The target is the FlgN protein from Proteinivoraceae.

Target sequence: MREIYIKKMAENLKEQTKGYKELLKYSEEKRAALVLAKMEALDSIIQQEEELIKKLGAFELERLEIQKNLANALNIPHEDLRWENLKNILKKEEQQHLQGITEELRKVIEKIADVNALNKKLLDQSLKMVQLSLNTIAGEEEKIYSKTPKPKGKGGSFLDIKA

Starting nanobody, numbered sequentially along the chain rather than by an antibody scheme: QVQLVESGGGLVQTGDSLRLSCAASGRTHGIYLMGWFRQAPGKERELVAAINLLIGLTYYADFAKGRFTISRDNAKNMLYLRMSSLKPEDTAVYYCAATSGFREDLGPGDVHYWGQGTQVTVSS

Predicted starting complex, target first:
């Protein structure tokens, strides 16, 4: 029955939107942890993020099954279930409802992408700082080994002359 | 603007393998779904495979399951399609595709950016 599957689709998309909003929250928490160099907090956030990603994957697989069932209920091939075909079948309220849900989801995904770009930049800067520190240490060690050792007692002969 | 450039197409024999590549450049933030479509002569463009860049979930058309593998190299902004056990009916122009829109039907109507396409021809 088409009404049941349209309702299930809307419910699924709302749950996905809620899940992506949580993913955005974790992305923002990762940014804060990177700025503060809190590695333990970063590990904890990544573990929670992995659990959320499994949940979102399950919701997306469910959405595909709902889409298949809706196509069957409309007696059309799965590959023909497109917005163009649906708008002549859906009530105006149903169209507006689904459009509203998907627009909110799109906005959340765009925000996640912005934060992820910032997180990548922060990581790159942190890696550059570590590499610069390692190069400075290695350079100083190289200078020490490259110097010709002075005879310990004989170097003082210039100071003795002043004396 | 996102630019997608495909490569790796060509003429192969039935049973051969082929790997398609897609280089993405430009303002790629906000793209969360990438994939491959194909269009055989006289047919409509159809989904082959897709991948969700945020959660890693992959999607395959029935004809591709077990034979084709989609993958991505995030560091290089590269998308790949490994095709094995190729058949003459796989002959088509293959397009790289990307979207920042919501996926409601996995059809070409949700695609925001297309590549120019690369020809794959599988001879008997």
């Amino acid at each position: 029955m088409r009404e049941i599957y349209i309702k299930k689709m809307a419910e699924n998309l709302k749950e996905q939107t809620k899940g992506y909003k949580e993913l955005l929250k974790y992305s923002e928490e990762k940014r804060a942890a990177l700025v503060l160099a809190k590695m333990e907090a970063l590990d904890s956030i990544i573990q929670q993020e992995e659990e959320l990603i499994k949940k979102l994957g399950a919701f997306e697989l469910e959405r595909l099954e709902i889409q298949k069932n809706l196509a069957n209920a409309l007696n059309i091939p799965h590959e023909d279930l497109r917005w163009e075909n649906l708008k002549n079948i859906l009530k105006k309220e149903e169209q507006q409802h689904l459009q509203g849900i998907t627009e909110e989801l799109r906005k959340v995904i765009e925000k996640i992408a912005d934060v992820n770009a910032l997180n990548k930049k922060l990581l790159d800067q942190s890696l550059k700082m570590v590499q610069l520190s390692l190069n400075t240490i290695a350079g100083e060690e190289e200078k020490i080994y490259s110097k010709t050792p002075k005879p310990k007692g004989k170097g003082g002969s210039f100071l003795d002359i002043k004396a | 603007q996102v630019q997608l450039v495909e490569s790796g197409g060509g003429l192969v024999q039935t049973g051969d393998s082929l790997r398609l590549s897609c280089a993405a450049s430009g303002r790629t933030h906000g793209i969360y779904l990438m994939g491959w479509f194909r269009q055989a002569p006289g047919k409509e463009r159809e989904l082959v495979a897709a991948i969700n860049l945020l959660i890693g979930l992959t999607y395959y058309a029935d004809f591709a399951k077990g034979r084709f593998t989609i993958s991505r190299d995030n560091a290089k902004n590269m998308l790949y399609l490994r095709m094995s056990s190729l058949k003459p009916e796989d002959t088509a122009v293959y397009y790289c595709a990307a979207t920042s829109g919501f996926r409601e039907d996995l059809g070409p109507g949700d695609v925001h950016y297309w590549g120019q396409g690369t020809q794959v021809t599988v001879s008997s």

All structures and shifts in binding described here are computed by a model that assesses predicted interfaces; none is measured.

The first variant changes D to Y at position 105 in the nanobody's CDR3, where the aspartate rests against the target's R82. Predicted binding stays about the same, so the starting design remains the template, the best design so far on which each variant is built. The tyrosine keeps R82 and also reaches the target's Q67, while the binder's N52 loses a hydrogen bond to the target's Y20. The gains and losses may simply cancel.

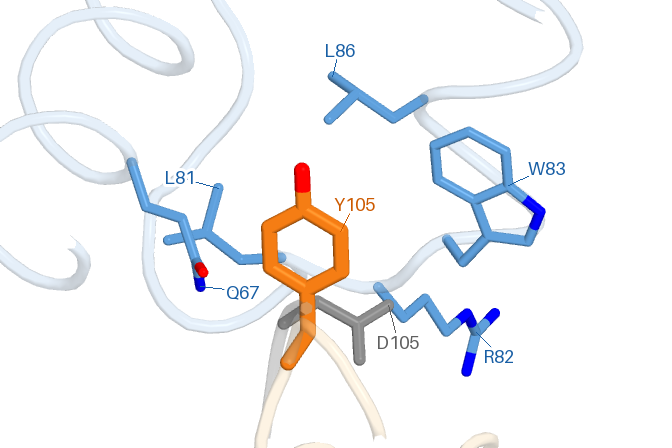
D to Y at position 105 near the target's Q67, R82 and W83, with the old side chain gray, the new one orange and target residues blue. The close-ups each come from a single predicted structure, whose polar contacts are dashed; some don't hold up in repeat predictions, and the text doesn't count them.

Two changes come together next: Y to E at position 32 in CDR1, and F to Y at position 102 in CDR3. The old tyrosine touches the target's I109, and the phenylalanine lies against its L13 and L105. Predicted binding is much weaker, and the model cannot place the nanobody with confidence. Both changes bring more polar groups to hydrophobic partners, a plausible cost, though their effects cannot be separated.

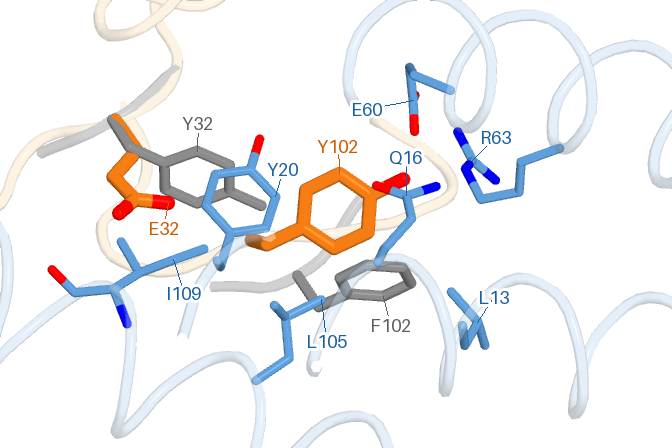
Y to E at position 32 and F to Y at position 102, laid onto the template's pose near the target's L13, Y20, L105 and I109.

Another pair changes L to R at position 57 in CDR2 and L to I at position 106 in CDR3. The binder's L57 sits against the target's E60 and L61, while L106 has no consistent partner. This variant is also predicted to bind much more weakly, with no reliable pose to inspect. Arginine might seem a good match for E60, but it replaces a leucine that also covers L61. Either change could be responsible.

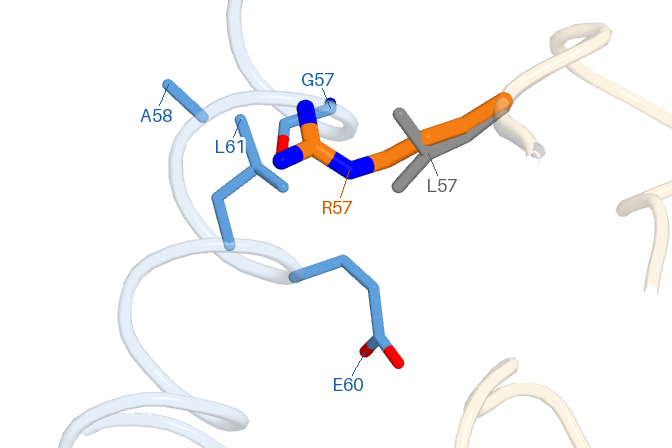
L to R at position 57, laid onto the template's pose beside the target's G57, E60 and L61.

Position 56 in CDR2 holds a glycine that makes no regular contact with the target. Changing G to R here makes predicted binding much stronger, and the variant becomes the template. The arginine forms a salt bridge with the target's E50 and lies against its I53, which the binder's I55 no longer touches. The benefit probably comes from using both parts of the side chain: a charged tip for the acid and a long hydrocarbon stem for the isoleucine.

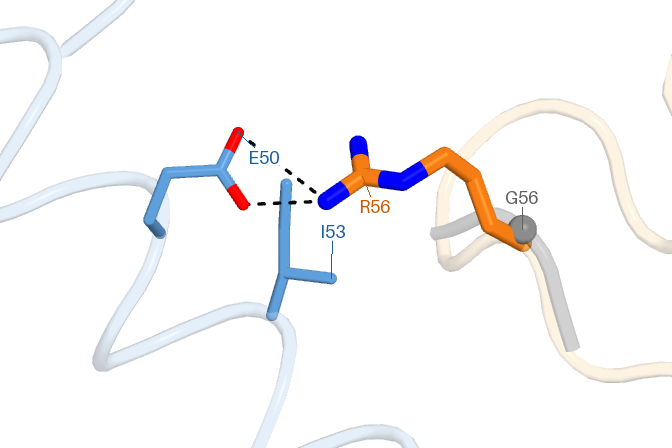
G to R at position 56, with the target's E50 and I53.

Nearby, Y to L at position 59 replaces a tyrosine that hydrogen-bonds to the target's E60 and leans on its L64. The result is much weaker predicted binding, and the template stays. Leucine still reaches L64 but has no hydroxyl to offer E60. At this stage, a hydrophobic contact alone seems a poor substitute for the broad ring and its hydrogen bond.

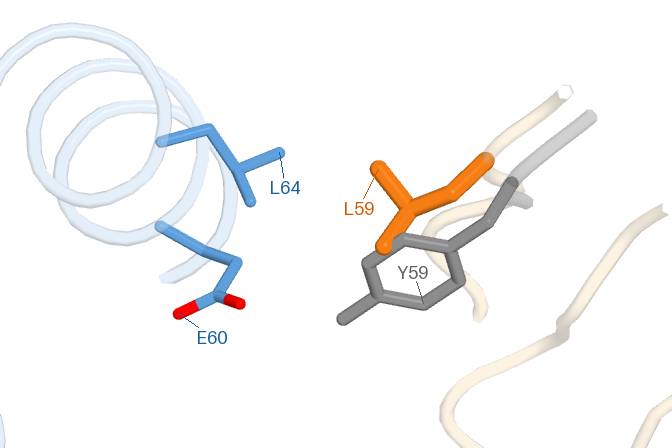
Y to L at position 59, with the target's E60 and L64.

Back in CDR3, E to L at position 104 replaces a glutamate lying against the target's W83 and T102. Predicted binding is stronger, and this change is carried forward. The nanobody settles into a different pose, with the leucine touching the target's E60 and hydrogen-bonding to it through the backbone. The binder's Y32, L54 and L57 gain contacts with the target's A113, L23 and G57, respectively, although Y59 gives up its bond to E60. Removing a negative charge may let the loop sit comfortably beside that acid.

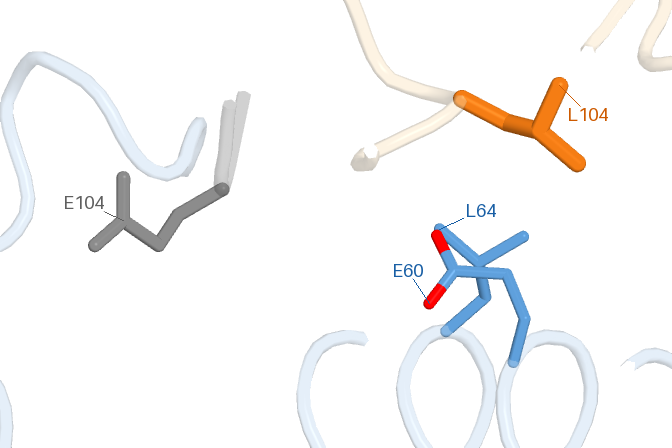
E to L at position 104 near the target's E60 and L64, with the old binder laid onto the new pose.

The next variant combines H to F at position 29 in CDR1 with R to W at position 103 in CDR3. The histidine touches the target's A113 and A117 and hydrogen-bonds to its D114; the arginine lies against the target's R63 and W83. Together they give stronger predicted binding, and both enter the template.

F29 covers the same target residues without the hydrogen bond. W103 keeps R63 and W83 and extends to the target's L13, E60 and L105, while the neighboring F102 moves off L13 and L105 toward the target's Y20. Burying a large ring and removing a positive charge beside R63 could both help, but neither change is tested alone.

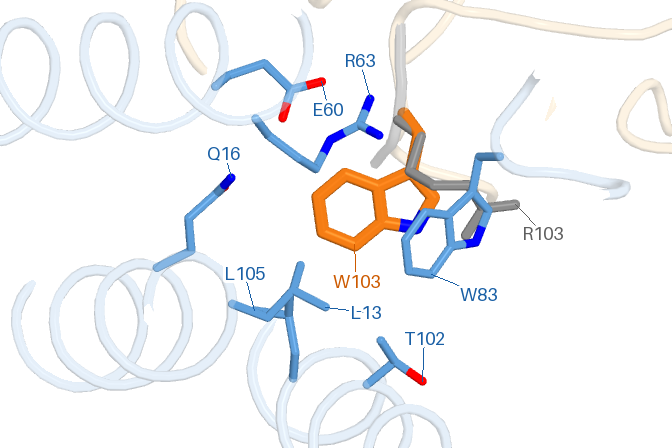
R to W at position 103, among the target's L13, E60, R63, W83 and L105.

Now comes D to I at position 105. In the current template, this aspartate forms a salt bridge with the target's R63, hydrogen-bonds to Q67 and the backbone of W83, and touches L64, though it also sits near the like-charged E60. With isoleucine, predicted binding is weaker, so the aspartate stays. The new side chain rests on the target's Q67, L81 and R82, and the pose shifts, pulling CDR1 off the target's A113 and N116. The aspartate's polar network probably matters now, whereas it had not formed when tyrosine was tolerated here.

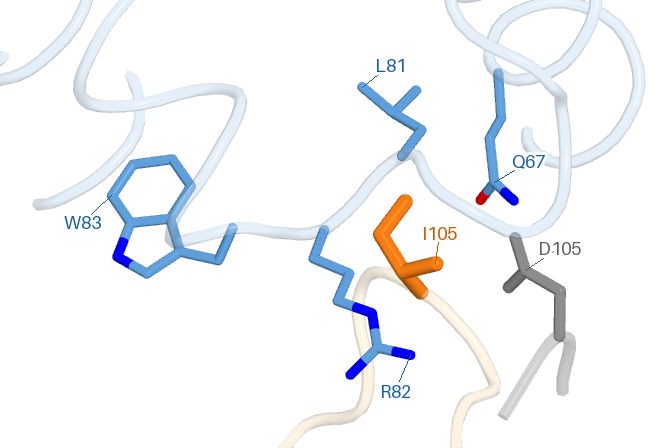
D to I at position 105 near the target's Q67, L81 and R82, with the old binder laid onto the new pose.

D to R at position 105 replaces the same aspartate, partner of the target's R63, Q67 and W83, with the opposite charge. Again the model predicts weaker binding, and the template is unchanged. The arginine touches only the target's E79, and the same CDR1 contacts disappear as the pose moves. Two very different replacements thus suggest that the short acid helps hold this pose.

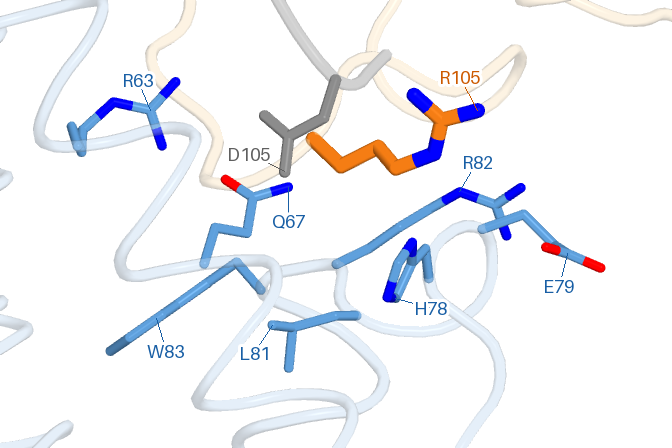
D to R at position 105, with the target's R63, Q67, E79 and W83.

Y to F at position 32 is then paired with D to N at position 110 in CDR3. The tyrosine contacts the target's I109 and A113 and hydrogen-bonds to its N116. The aspartate makes a backbone hydrogen bond with the target's E84, despite their matching charges. Predicted binding is much weaker, and neither change is kept. In a shifted pose, F32 retains only I109, and N110 has no lasting contact. Any relief from charge repulsion apparently fails to cover the losses.

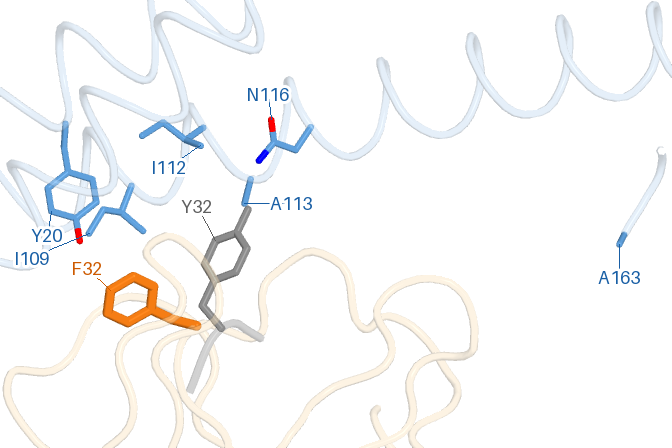
Y to F at position 32, with the target's I109, A113 and N116.

Y to R at position 32 comes with the same D to N at position 110, again replacing the binder's partners for the target's I109, A113, N116 and E84. This pair also leaves predicted binding much weaker and is set aside. R32 lies against the target's I109 and E110, the binder's N110 again lacks a partner, and its W103 loses part of its packing. The shared change at 110 is a suspect, but it is never tried alone.

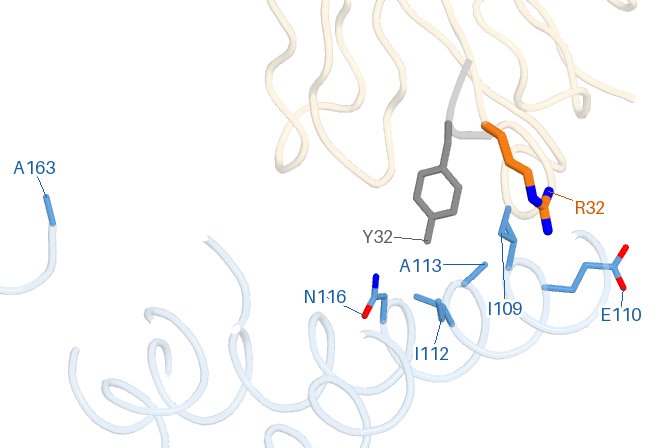
Y to R at position 32, with the target's I109, E110, A113 and N116.

L to H at position 104 replaces a leucine that now rests on the target's L64 and bonds to its E60 through the backbone. Binding is predicted to be much weaker, so leucine remains. The backbone bond switches to the target's R63, the L64 contact goes, and the shifted nanobody loses its CDR1 contacts with the target's A113 and N116. A polar ring seems ill suited to the spot that leucine fills.

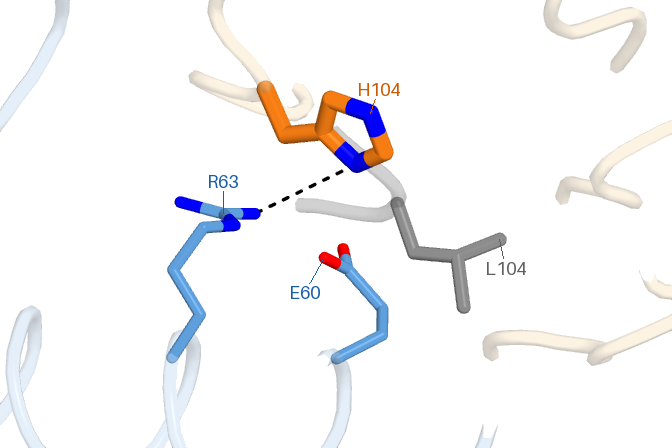
L to H at position 104 near the target's E60 and R63, with the old binder laid onto the new pose.

A single change, Y to N at position 32, replaces the tyrosine that meets the target's I109, A113 and N116. Predicted binding is essentially unchanged, and the template keeps its tyrosine. The asparagine only grazes I109, so the tyrosine's contacts appear dispensable. That adds to the suspicion about position 110, although phenylalanine and arginine at 32 could carry costs of their own.

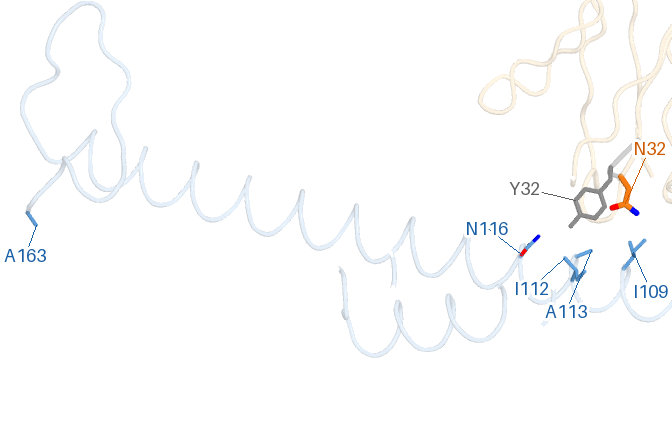
Y to N at position 32, with the target's I109, A113 and N116.

At position 106, L to D replaces a leucine that only brushes the target's R82. Much weaker predicted binding follows, and the change is dropped. The aspartate rests against R82 and hydrogen-bonds to the backbone of the target's W83, but also approaches its E84. The pose shifts, and the binder's L54 loses the target's L23. Charge repulsion may be responsible, or the leucine may support the loop's shape, since the earlier variant with isoleucine here also fared poorly.

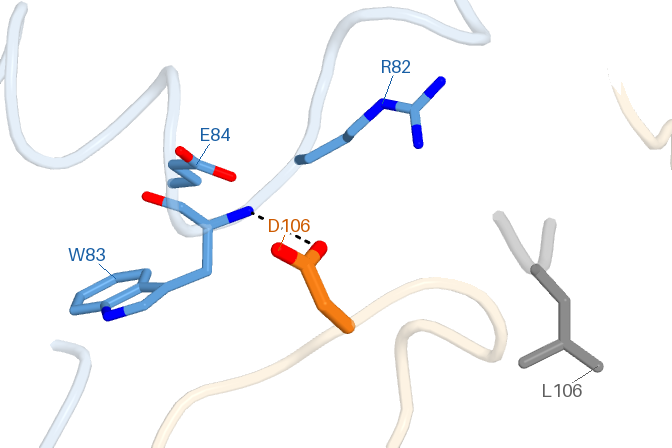
L to D at position 106 near the target's R82, W83 and E84, with the old binder laid onto the new pose.

L to F at position 104 puts a larger hydrophobic group in place of the leucine that meets the target's E60 and L64. Predicted binding is weaker, and the template holds. The ring goes to the target's W83 and L86 instead, the backbone bond moves to its R63, and CDR1 again loses contacts as the pose shifts. With leucine ahead of glutamate, histidine and phenylalanine, shape appears to matter here as well as hydrophobicity.

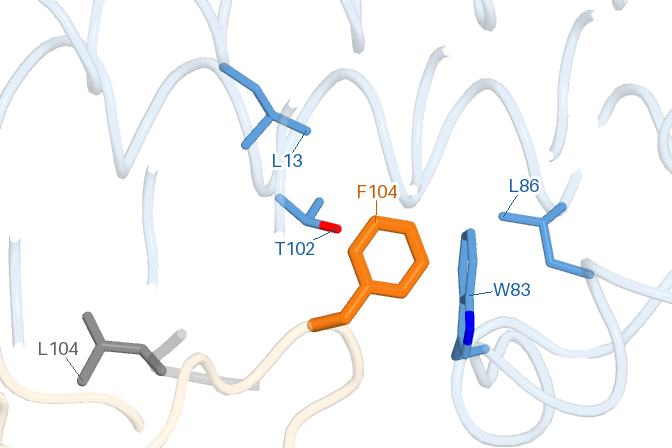
L to F at position 104 near the target's W83 and L86, with the old binder laid onto the new pose.

G to S at position 109 in CDR3 alters a residue whose backbone hydrogen-bonds to the target's E84. There is little difference in predicted binding, so glycine stays. Serine keeps that bond and adds one from its side chain, but the binder's D110 loses its own bond to E84. One interaction seems to have been traded for another.

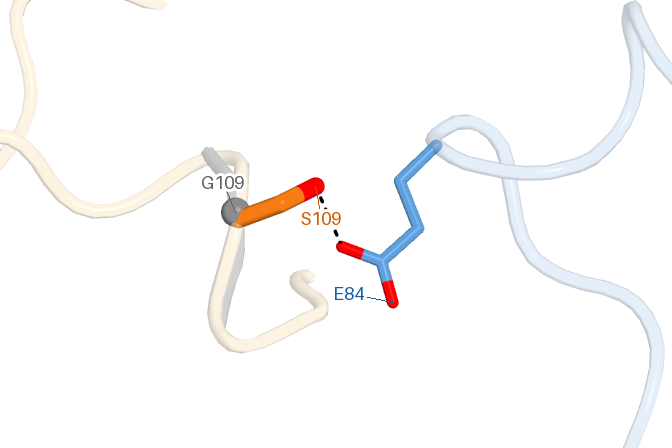
G to S at position 109, with the target's E84.

In CDR2, I to T at position 55 replaces an isoleucine nestled against the target's Y20, L56 and E60. This variant has weaker predicted binding and is not adopted. Threonine hydrogen-bonds to E60 and touches the target's L56 and G57, but loses Y20, and the pose shifts so that the binder's F29 leaves the target's A113 and A117. The new hydrogen bond probably cannot repay the lost hydrophobic packing.

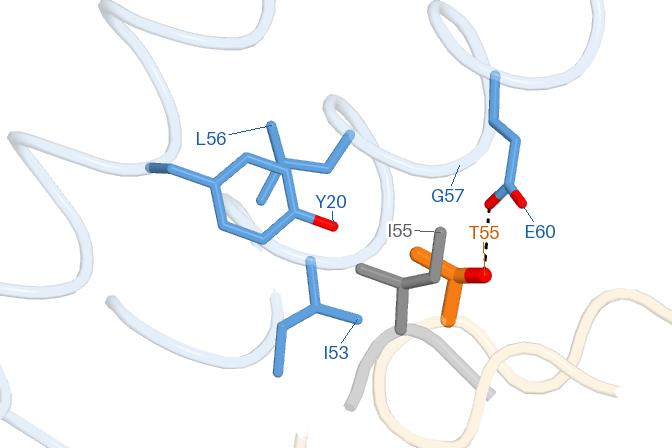
I to T at position 55, with the target's Y20, L56, G57 and E60.

The best design overall therefore carries H to F at position 29, G to R at position 56, R to W at position 103 and E to L at position 104. Its predicted binding is much stronger than that of the starting nanobody, and its interface is modelled with confidence.

Final sequence: QVQLVESGGGLVQTGDSLRLSCAASGRTFGIYLMGWFRQAPGKERELVAAINLLIRLTYYADFAKGRFTISRDNAKNMLYLRMSSLKPEDTAVYYCAATSGFWLDLGPGDVHYWGQGTQVTVSS

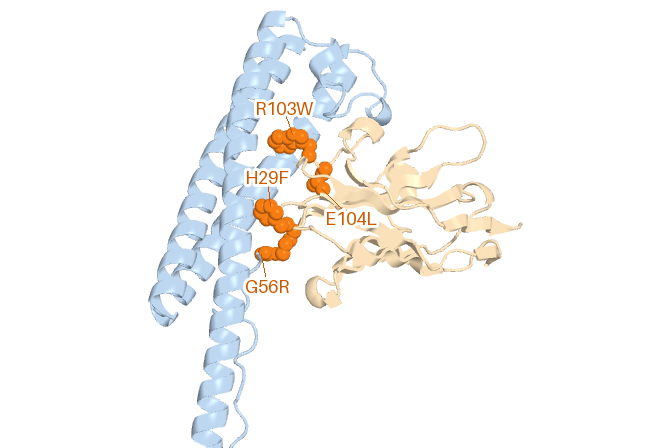
The final complex, with the target pale blue, the binder pale orange and side chains that differ from the start as orange spheres.

On this target, the predictions favor hydrophobic packing along the helices, anchored by well-placed charges. In CDR2, they favor arginine at 56 for the target's E50 and I53, isoleucine at 55 against its Y20 and L56, and tyrosine over leucine at 59 beside its L64. The retained leucines at 54 and 57 extend that surface. In CDR3, they favor leucine at 104 by the target's E60 and L64, and aspartate at 105 for its R63, Q67 and W83. Tryptophan at 103, spanning the target's L13, W83 and L105, and phenylalanine at 29, over its A113 and A117, are supported as a pair.

The binder's positions 32 and 109 each tolerate a small polar residue, without predicted gain. The predictions argue against a ring at 104, a more polar side chain at 55, an acid at 106 near the target's E84, and removing the acid at 105 once its network has formed. More tentatively, since they change only in pairs, the binder's L57, F102 and D110 are best left in place.